The starting design was a 123-residue nanobody set against a Knr4/Smi1-like domain-containing protein from Actinomycetes. All structures and binding outcomes described here were computed, not measured.

Target sequence: MYKCMRARPLRSGSVSGHSSPLPHRNCATFADDGETAYAGSSGRRMLTMVDPVDAAELLIALVRENEDIANHGDGCDEAALAVVEDQLGRPLPPSYRRLIEEFGTWDLAGQEFLGVYRGEAPGGAVLGSGVETLVARAQYGLPADLVITALDGAGGLVVLDAAAPWGRGEYPVLGWTPGTTGRDLPRLADDFGNYALWASRRAVARRRGLAPSDL

Starting binder sequence: QVQLQESGGGLVQPGGSLRLSCAASGDTSNIIGVGWYRQAPGHQRELVAVKNSRFFTLYTESVKGRFTISRDNARKMVYLQMNSLKPEDTAVYYCNAVRLYGTPDVTGVDNYWGQGTQVTVSS

Predicted starting complex, target first:
Amino acid sequence: MYKCMRARPLRSGSVSGHSSPLPHRNCATFADDGETAYAGSSGRRMLTMVDPVDAAELLIALVRENEDIANHGDGCDEAALAVVEDQLGRPLPPSYRRLIEEFGTWDLAGQEFLGVYRGEAPGGAVLGSGVETLVARAQYGLPADLVITALDGAGGLVVLDAAAPWGRGEYPVLGWTPGTTGRDLPRLADDFGNYALWASRRAVARRRGLAPSDL
Amino acid sequence: QVQLQESGGGLVQPGGSLRLSCAASGDTSNIIGVGWYRQAPGHQRELVAVKNSRFFTLYTESVKGRFTISRDNARKMVYLQMNSLKPEDTAVYYCNAVRLYGTPDVTGVDNYWGQGTQVTVSS
């Protein structure tokens, strides 16, 4: 049985996106403080991994506690999930799947995640990570093993490395910028659940003038 | 089928501006993304700018702040405003459109390309 552990937060490094392309909402600008990653000692930060699906459950709770600064759907059905996995040619990782099942597509404090949803177009096309990944492969040369989950707010993408499944089918989370080639992509997290929880806690804390550890 | 026709290329001095246009015709429903690419002699075709209906607009690093892609869906037009042009911008510029295929269970995308328009920036 997996357990969530309370992580002891440290200041995080590097950028996470904001400036969502979703219009018509009072999205807060999310600015990353850009700070030294904690390494080499026994101490741990919010980037220290808990079970990925437990991290997803914590994010679900965070969204539910902050509905005034969130937008989300009501989840999606198994048929839509199957369509997305066919679009990607890969299974969705369990932590991402859990969040999609709860919300479909969502944003919290300006941090937007593509998820899976049905569009307003005739027939209700299945959109989100699947279609955006297909488009990115065709338009900007996204490698076939990468799956888009979010924008980073600076012209880059938050992607899953589906070539490197681990645990119960989680994928590492990388940064990807169109026009960049090679394998030296920045690693943002070991799995989607922990990445999304970390990014969302930072976004909420900044919006509300709190430290991420207070969430 | 989607047909794309570029126009607006030409000769311009360094520091000058051009606006490229691309007219789309045919089955333009379900076009989800548009873009501009360029190819200089002896080089591979490279991305210049892409614009997605819901996602974001991306530019190659060398044109950020100087070029702007835009789309007019009512007129079925795609534009590339090119300012502060440099000799290294000299290339054939190609319009691109990406259309969803297999709706509602989208199974892929189709890429469409124009025939290109020459942009020459004299030093």

Residues are numbered sequentially along each chain, not by an antibody scheme. The binder's V34, Y37, V50, N96 and V98 gathered around Q139, on a target helix. CDR2 met the target's E132, Y140 and nearby leucines, while CDR3 stretched from A138 to V126 and Q87.

## Candidate 1: F55G

F55, in CDR2, rested against the target's L114. Following F55G, the binder was predicted to bind more weakly. Glycine made no lasting contact, the pose shifted, and the binder's P104 lost its backbone hydrogen bond to the target's V126. In this setting, the ring may have helped hold the binder's orientation.

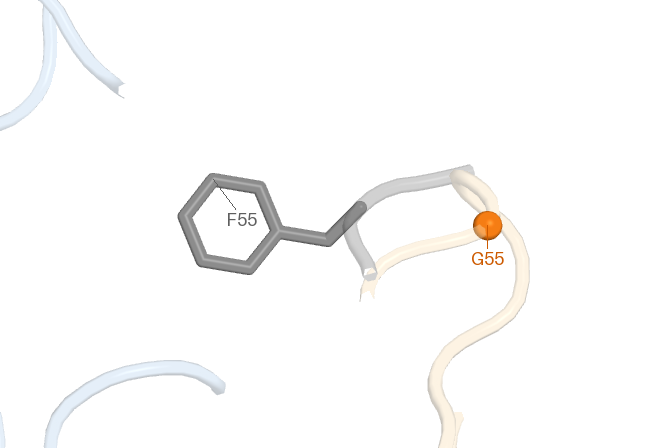
F55G, with the old binder laid onto the new pose and no target residue near enough to draw; close-ups show old side chains in gray, new in orange and target residues in blue. Dashes in these pictures mark polar contacts in a single prediction; the description keeps to bonds found in a majority of the models.

## Candidate 2: N111Y

N111, in CDR3, hydrogen-bonded to the backbone of the target's A138. The modelled N111Y complex was less tightly bound than the running best. Tyrosine lay against A138, but the binder moved and CDR3 rearranged its backbone bonds, suggesting that the large ring was hard to accommodate.

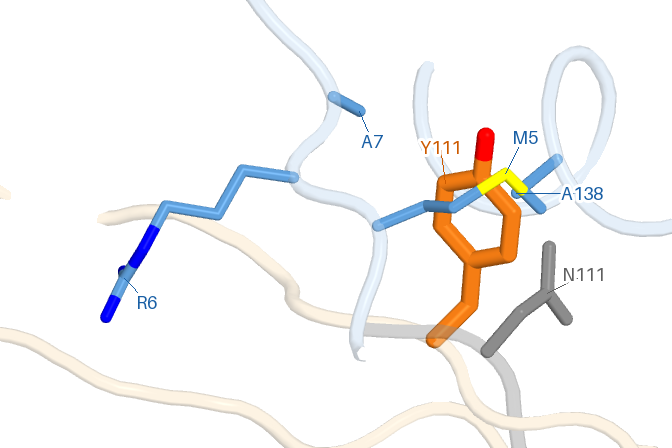
N111Y with the target's M5, R6, A7 and A138.

## Candidate 3: F55W

F55W enlarged the ring that touched the target's L114. The variant brought no predicted gain or loss and was not retained. Tryptophan contacted the target's L151 instead, apparently exchanging one hydrophobic contact for another of similar value.

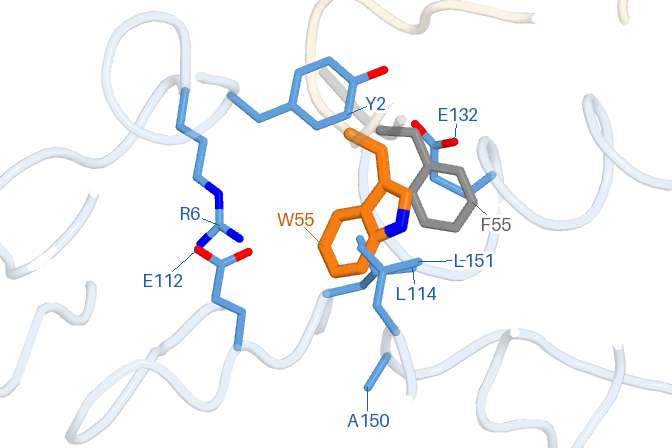
F55W among target residues including L114, E132, A150 and L151.

## Candidate 4: R54N/G108L

R54, in CDR2, lay against the target's Y117 and hydrogen-bonded to it, while G108, in CDR3, grazed L134. Relative to the running best, R54N/G108L lowered predicted affinity. The shorter asparagine scarcely reached Y117, leucine found no stable partner, and the pose shifted. Either mutation could have been responsible.

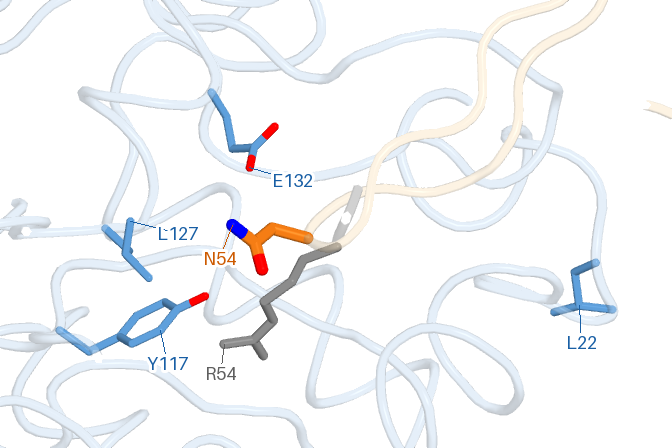
R54N with the target's L22, Y117, L127 and E132.

## Candidate 5: G108I

G108I altered only the glycine beside the target's L134. Computed binding was worse than that of the running best. Isoleucine made no sustained contact, and in the shifted pose CDR3 lost its backbone pairing with the target's V126 and its contact with V83. Both losses had also accompanied leucine, so this part of the loop probably needed glycine's small size or flexibility.

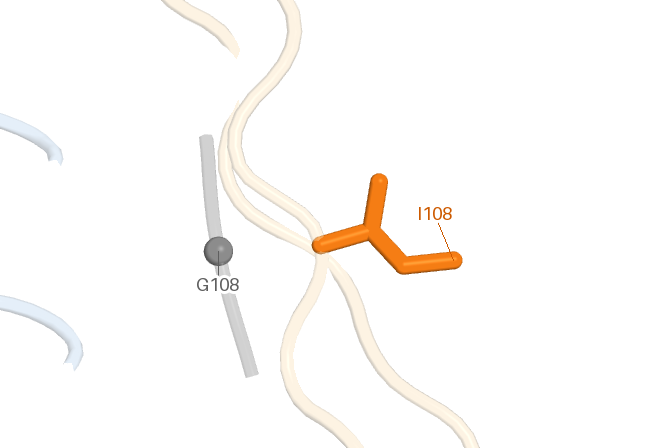
G108I, with the old binder overlaid on the new pose and no target residue close enough to show.

## Candidate 6: P104K/V106P

In CDR3, P104 touched the target's G123 and paired with the V126 backbone, while V106 touched V131 and bonded through its backbone to Q87. For P104K/V106P, binding was expected to fall. Neither new residue held on to the target. Moving a proline changes where a loop is constrained, which may have disturbed its fit, although the two effects were not separated.

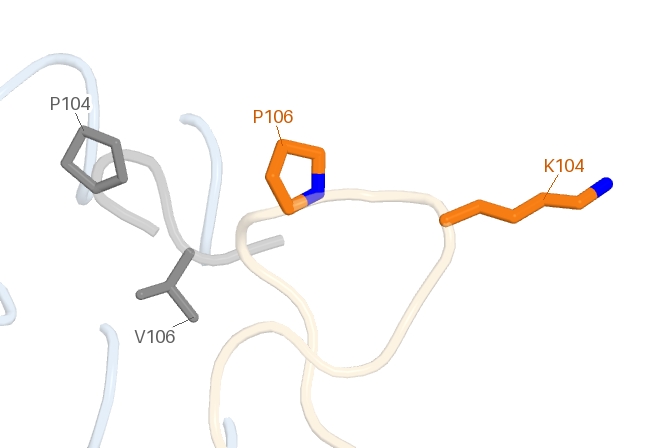
P104K/V106P, with the old binder overlaid on the new pose and no target residue within drawing range.

## Candidate 7: V34D/V50T

The backbone of V34, in CDR1, bonded to the target's Q139, and V50, in CDR2, touched Q139 and Y140. After V34D/V50T, the binder was predicted to bind about as strongly as before, and the pair was set aside. Both positions kept their contacts, plausibly because a backbone bond needs no particular side chain and threonine resembles valine in shape. The pose shifted, with gains and losses elsewhere.

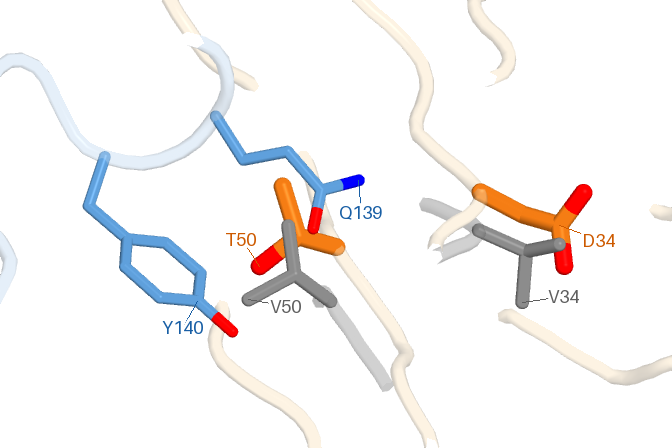
V34D/V50T with the target's Q139 and Y140.

## Candidate 8: L58F

L58, in CDR2, contacted the target's Y140, G155 and P178. The modelled L58F complex bound more tightly than the running best, and the mutation was carried forward. Phenylalanine settled against the target's T177 and P178, and the binder's F56 also reached P178. Aromatic faces stack well on proline rings, which may explain the gain.

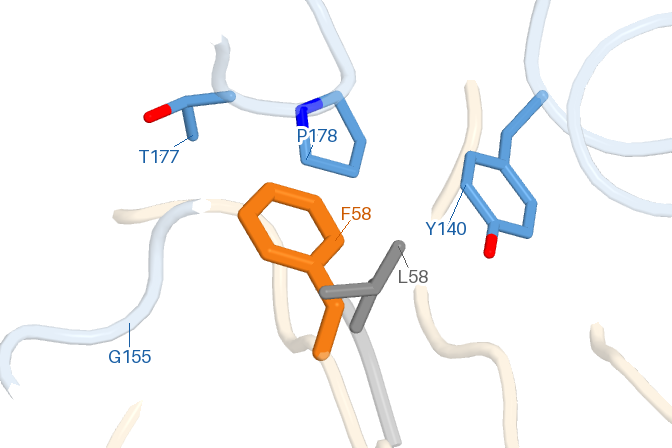
L58F with the target's Y140, G155, T177 and P178.

## Candidate 9: V34L/N52K

V34 made its backbone bond to the target's Q139, and N52, in CDR2, hydrogen-bonded to E132. The V34L/N52K variant was dropped, with far worse predicted binding. Lysine formed a salt bridge with E132, but the pose moved, L34 lost Q139, and the binder's V50 left both Q139 and Y140. The new charge pair apparently could not offset this disruption, which either mutation might have caused.

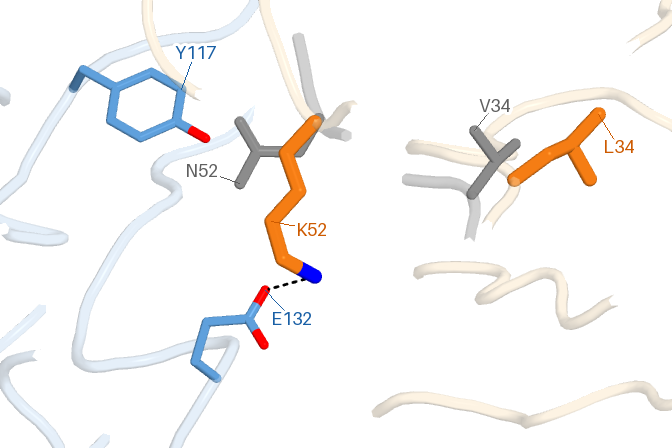
V34L/N52K with the target's Y117 and E132, the old binder overlaid on the new pose.

## Candidate 10: L100Y

In the running best, L100 of CDR3 leaned on the target's V131. Against that baseline, L100Y lowered predicted affinity. Tyrosine met the target's A125 and L127 instead. Its longer, polar-tipped side chain may have suited this aliphatic patch less well than leucine.

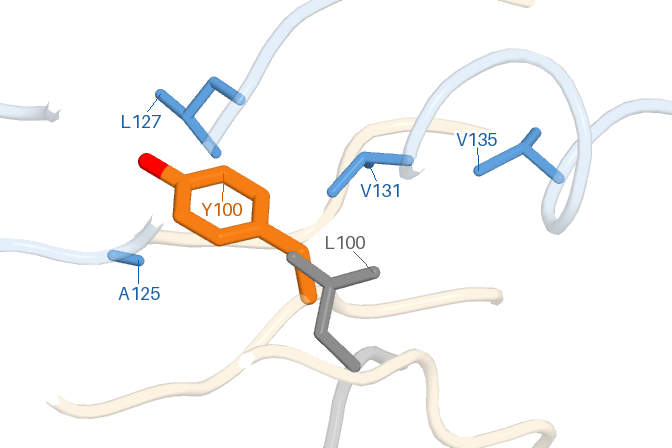
L100Y with the target's A125, L127, V131 and V135.

## Candidate 11: G33S

G33, in CDR1, only brushed the target's Q139. Computed binding after G33S was better than that of the running best, so the mutation joined L58F. Serine hydrogen-bonded to Q139, while the binder's N52 gained a bond to the target's Y140 and N96 closed against Q139. A small polar group seems to have extended the network around this glutamine without crowding it.

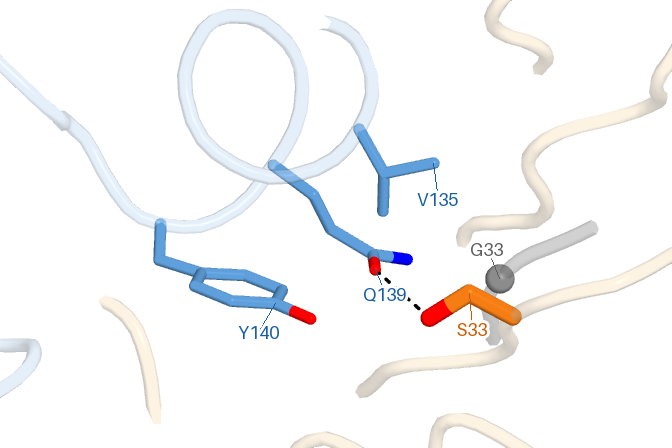
G33S with the target's V135, Q139 and Y140.

## Candidate 12: F55L

By now F55 contacted the target's L114, E132, I148, A150, L151 and L157. For F55L, binding was expected to hold, and the running best stood. Leucine touched the target's E132, Y140 and L151, and hydrogen bonds were exchanged elsewhere. The ring's broad contacts were perhaps worth less than they appeared.

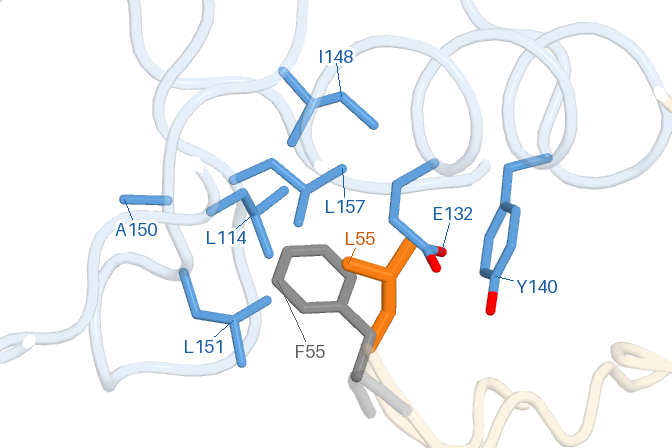
F55L among target residues including L114, E132, Y140 and L151.

## Candidate 13: N30W

N30, in CDR1, lay just within reach of the target's A121 and P122. Following N30W, predicted binding was about unchanged, and asparagine was retained. Tryptophan reached the target's A125, but the binder's L100 lost P122 and L127, so gains and losses may have cancelled.

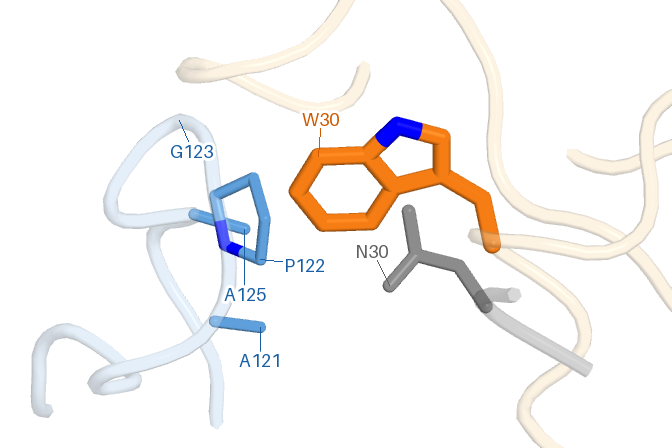
N30W with the target's A121, P122, G123 and A125.

## Candidate 14: T107I

T107, in CDR3, sat against the target's V126 and hydrogen-bonded to that residue's backbone, while its own backbone bonded to Q87. The modelled T107I complex was looser than the running best. Isoleucine touched the target's A125 but made neither bond, suggesting that the threonine hydroxyl mattered more than added hydrophobic surface.

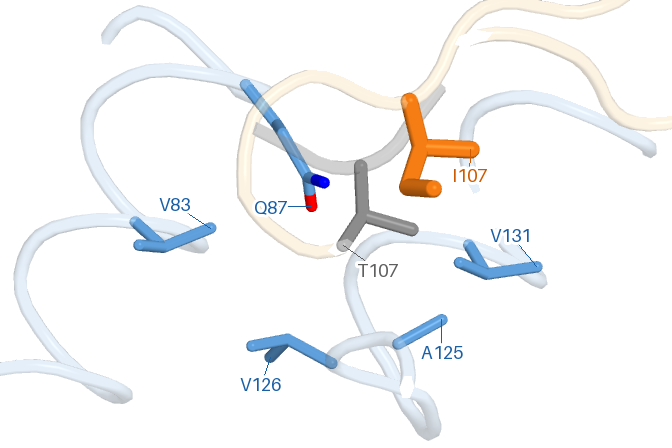
T107I with the target's V83, Q87, A125, V126 and V131.

## Candidate 15: L100I

L100 now spanned the target's P122, L127 and V131. The L100I variant was predicted to bind worse and was discarded. Isoleucine kept P122 and V131 but missed L127. As with tyrosine, the replacement covered only part of the patch, so leucine's shape probably mattered as well as its hydrophobicity.

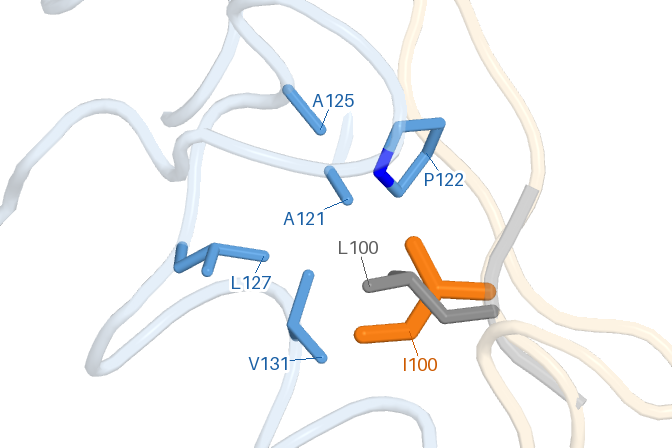
L100I with the target's A121, P122, A125, L127 and V131.

## Candidate 16: T107V

T107V put a methyl group in place of the hydroxyl of the threonine that engaged the target's V126 and Q87. Against the running best, it lowered predicted affinity. Valine preserved the backbone bond to Q87 but lost V126. Because the two side chains are nearly the same shape, this pointed more directly to the hydroxyl's bond.

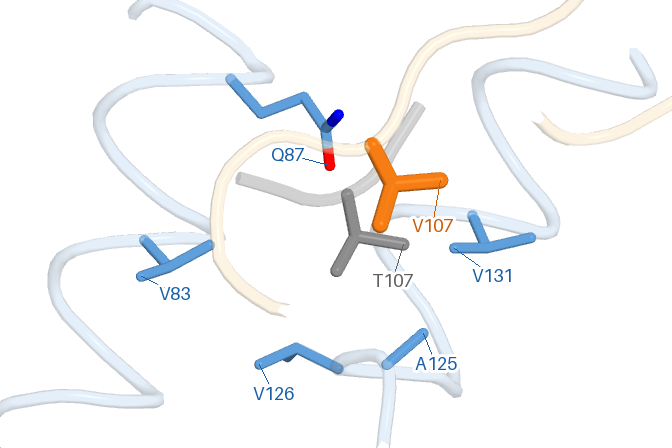
T107V with the target's V83, Q87, A125, V126 and V131.

## Candidate 17: F55G/N111P

F55 still covered the target surface around L114 and L151, and N111 touched the target's A138 and bonded to its backbone. Computed binding after F55G/N111P surpassed that of the running best, and both mutations were kept. Glycine had no persistent contact, proline rested on A138 without the bond, and the binder's R54 gained contact with the target's E132.

These contacts did not readily explain the improvement, though proline may have stiffened CDR3 in a useful conformation. F55G alone had been unfavorable, but in a design lacking G33S and L58F, and N111P was never tried alone, so neither could be given the credit.

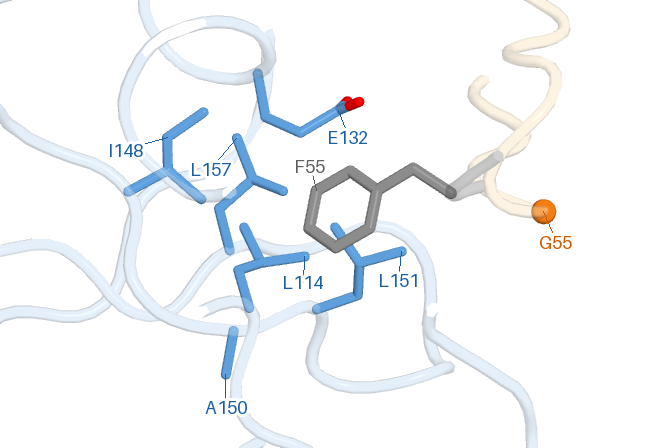
F55G with the target's L114, E132, I148, A150, L151 and L157.

## Candidate 18: V50L

V50 lay against the target's Q139 and Y140. For V50L, binding was expected to fall, and valine stayed. Leucine kept only Y140. Since threonine had preserved both contacts, a compact, beta-branched side chain probably fitted this site best.

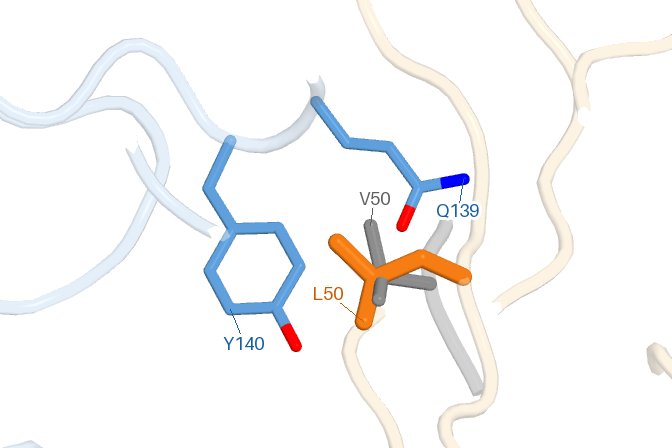
V50L with the target's Q139 and Y140.

## The resulting design

The best design overall was candidate 17, carrying G33S/F55G/L58F/N111P. It was predicted to bind far better than the starting design, and its interface was modelled with confidence.

Final binder sequence: QVQLQESGGGLVQPGGSLRLSCAASGDTSNIISVGWYRQAPGHQRELVAVKNSRGFTFYTESVKGRFTISRDNARKMVYLQMNSLKPEDTAVYYCNAVRLYGTPDVTGVDPYWGQGTQVTVSS

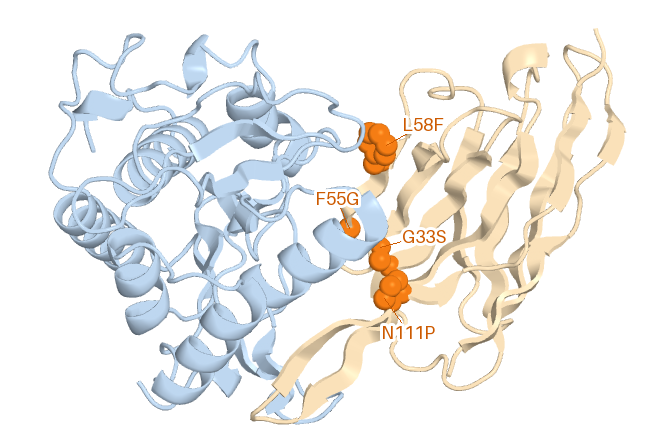
The whole final complex, with the target in pale blue, the binder in pale orange and side chains that differ from the start as orange spheres.

The predictions favored a binder that surrounded the target's Q139 with hydrogen-bonding partners (S33, Y37 and N96) and compact side chains (V50 and V98), with N52 linking the target's E132 and Y140. They also favored aromatic rings at binder positions 56 and 58 against the target's P178, leucine at 100 across P122, L127 and V131, and a hydroxyl at 107 for the V126 backbone. Binder position 55 accepted other hydrophobic residues, and glycine there was favorable only in the later design, together with proline at 111.

The predictions disfavored bulky residues at binder position 108, tyrosine at 111, leucine at 50, nonpolar replacements at 107, reshaping the leucine at 100, and the P104K/V106P pair. The one large predicted loss came when a variant gained a salt bridge but loosened its hold on the target's Q139 and Y140, which suggests protecting those contacts first.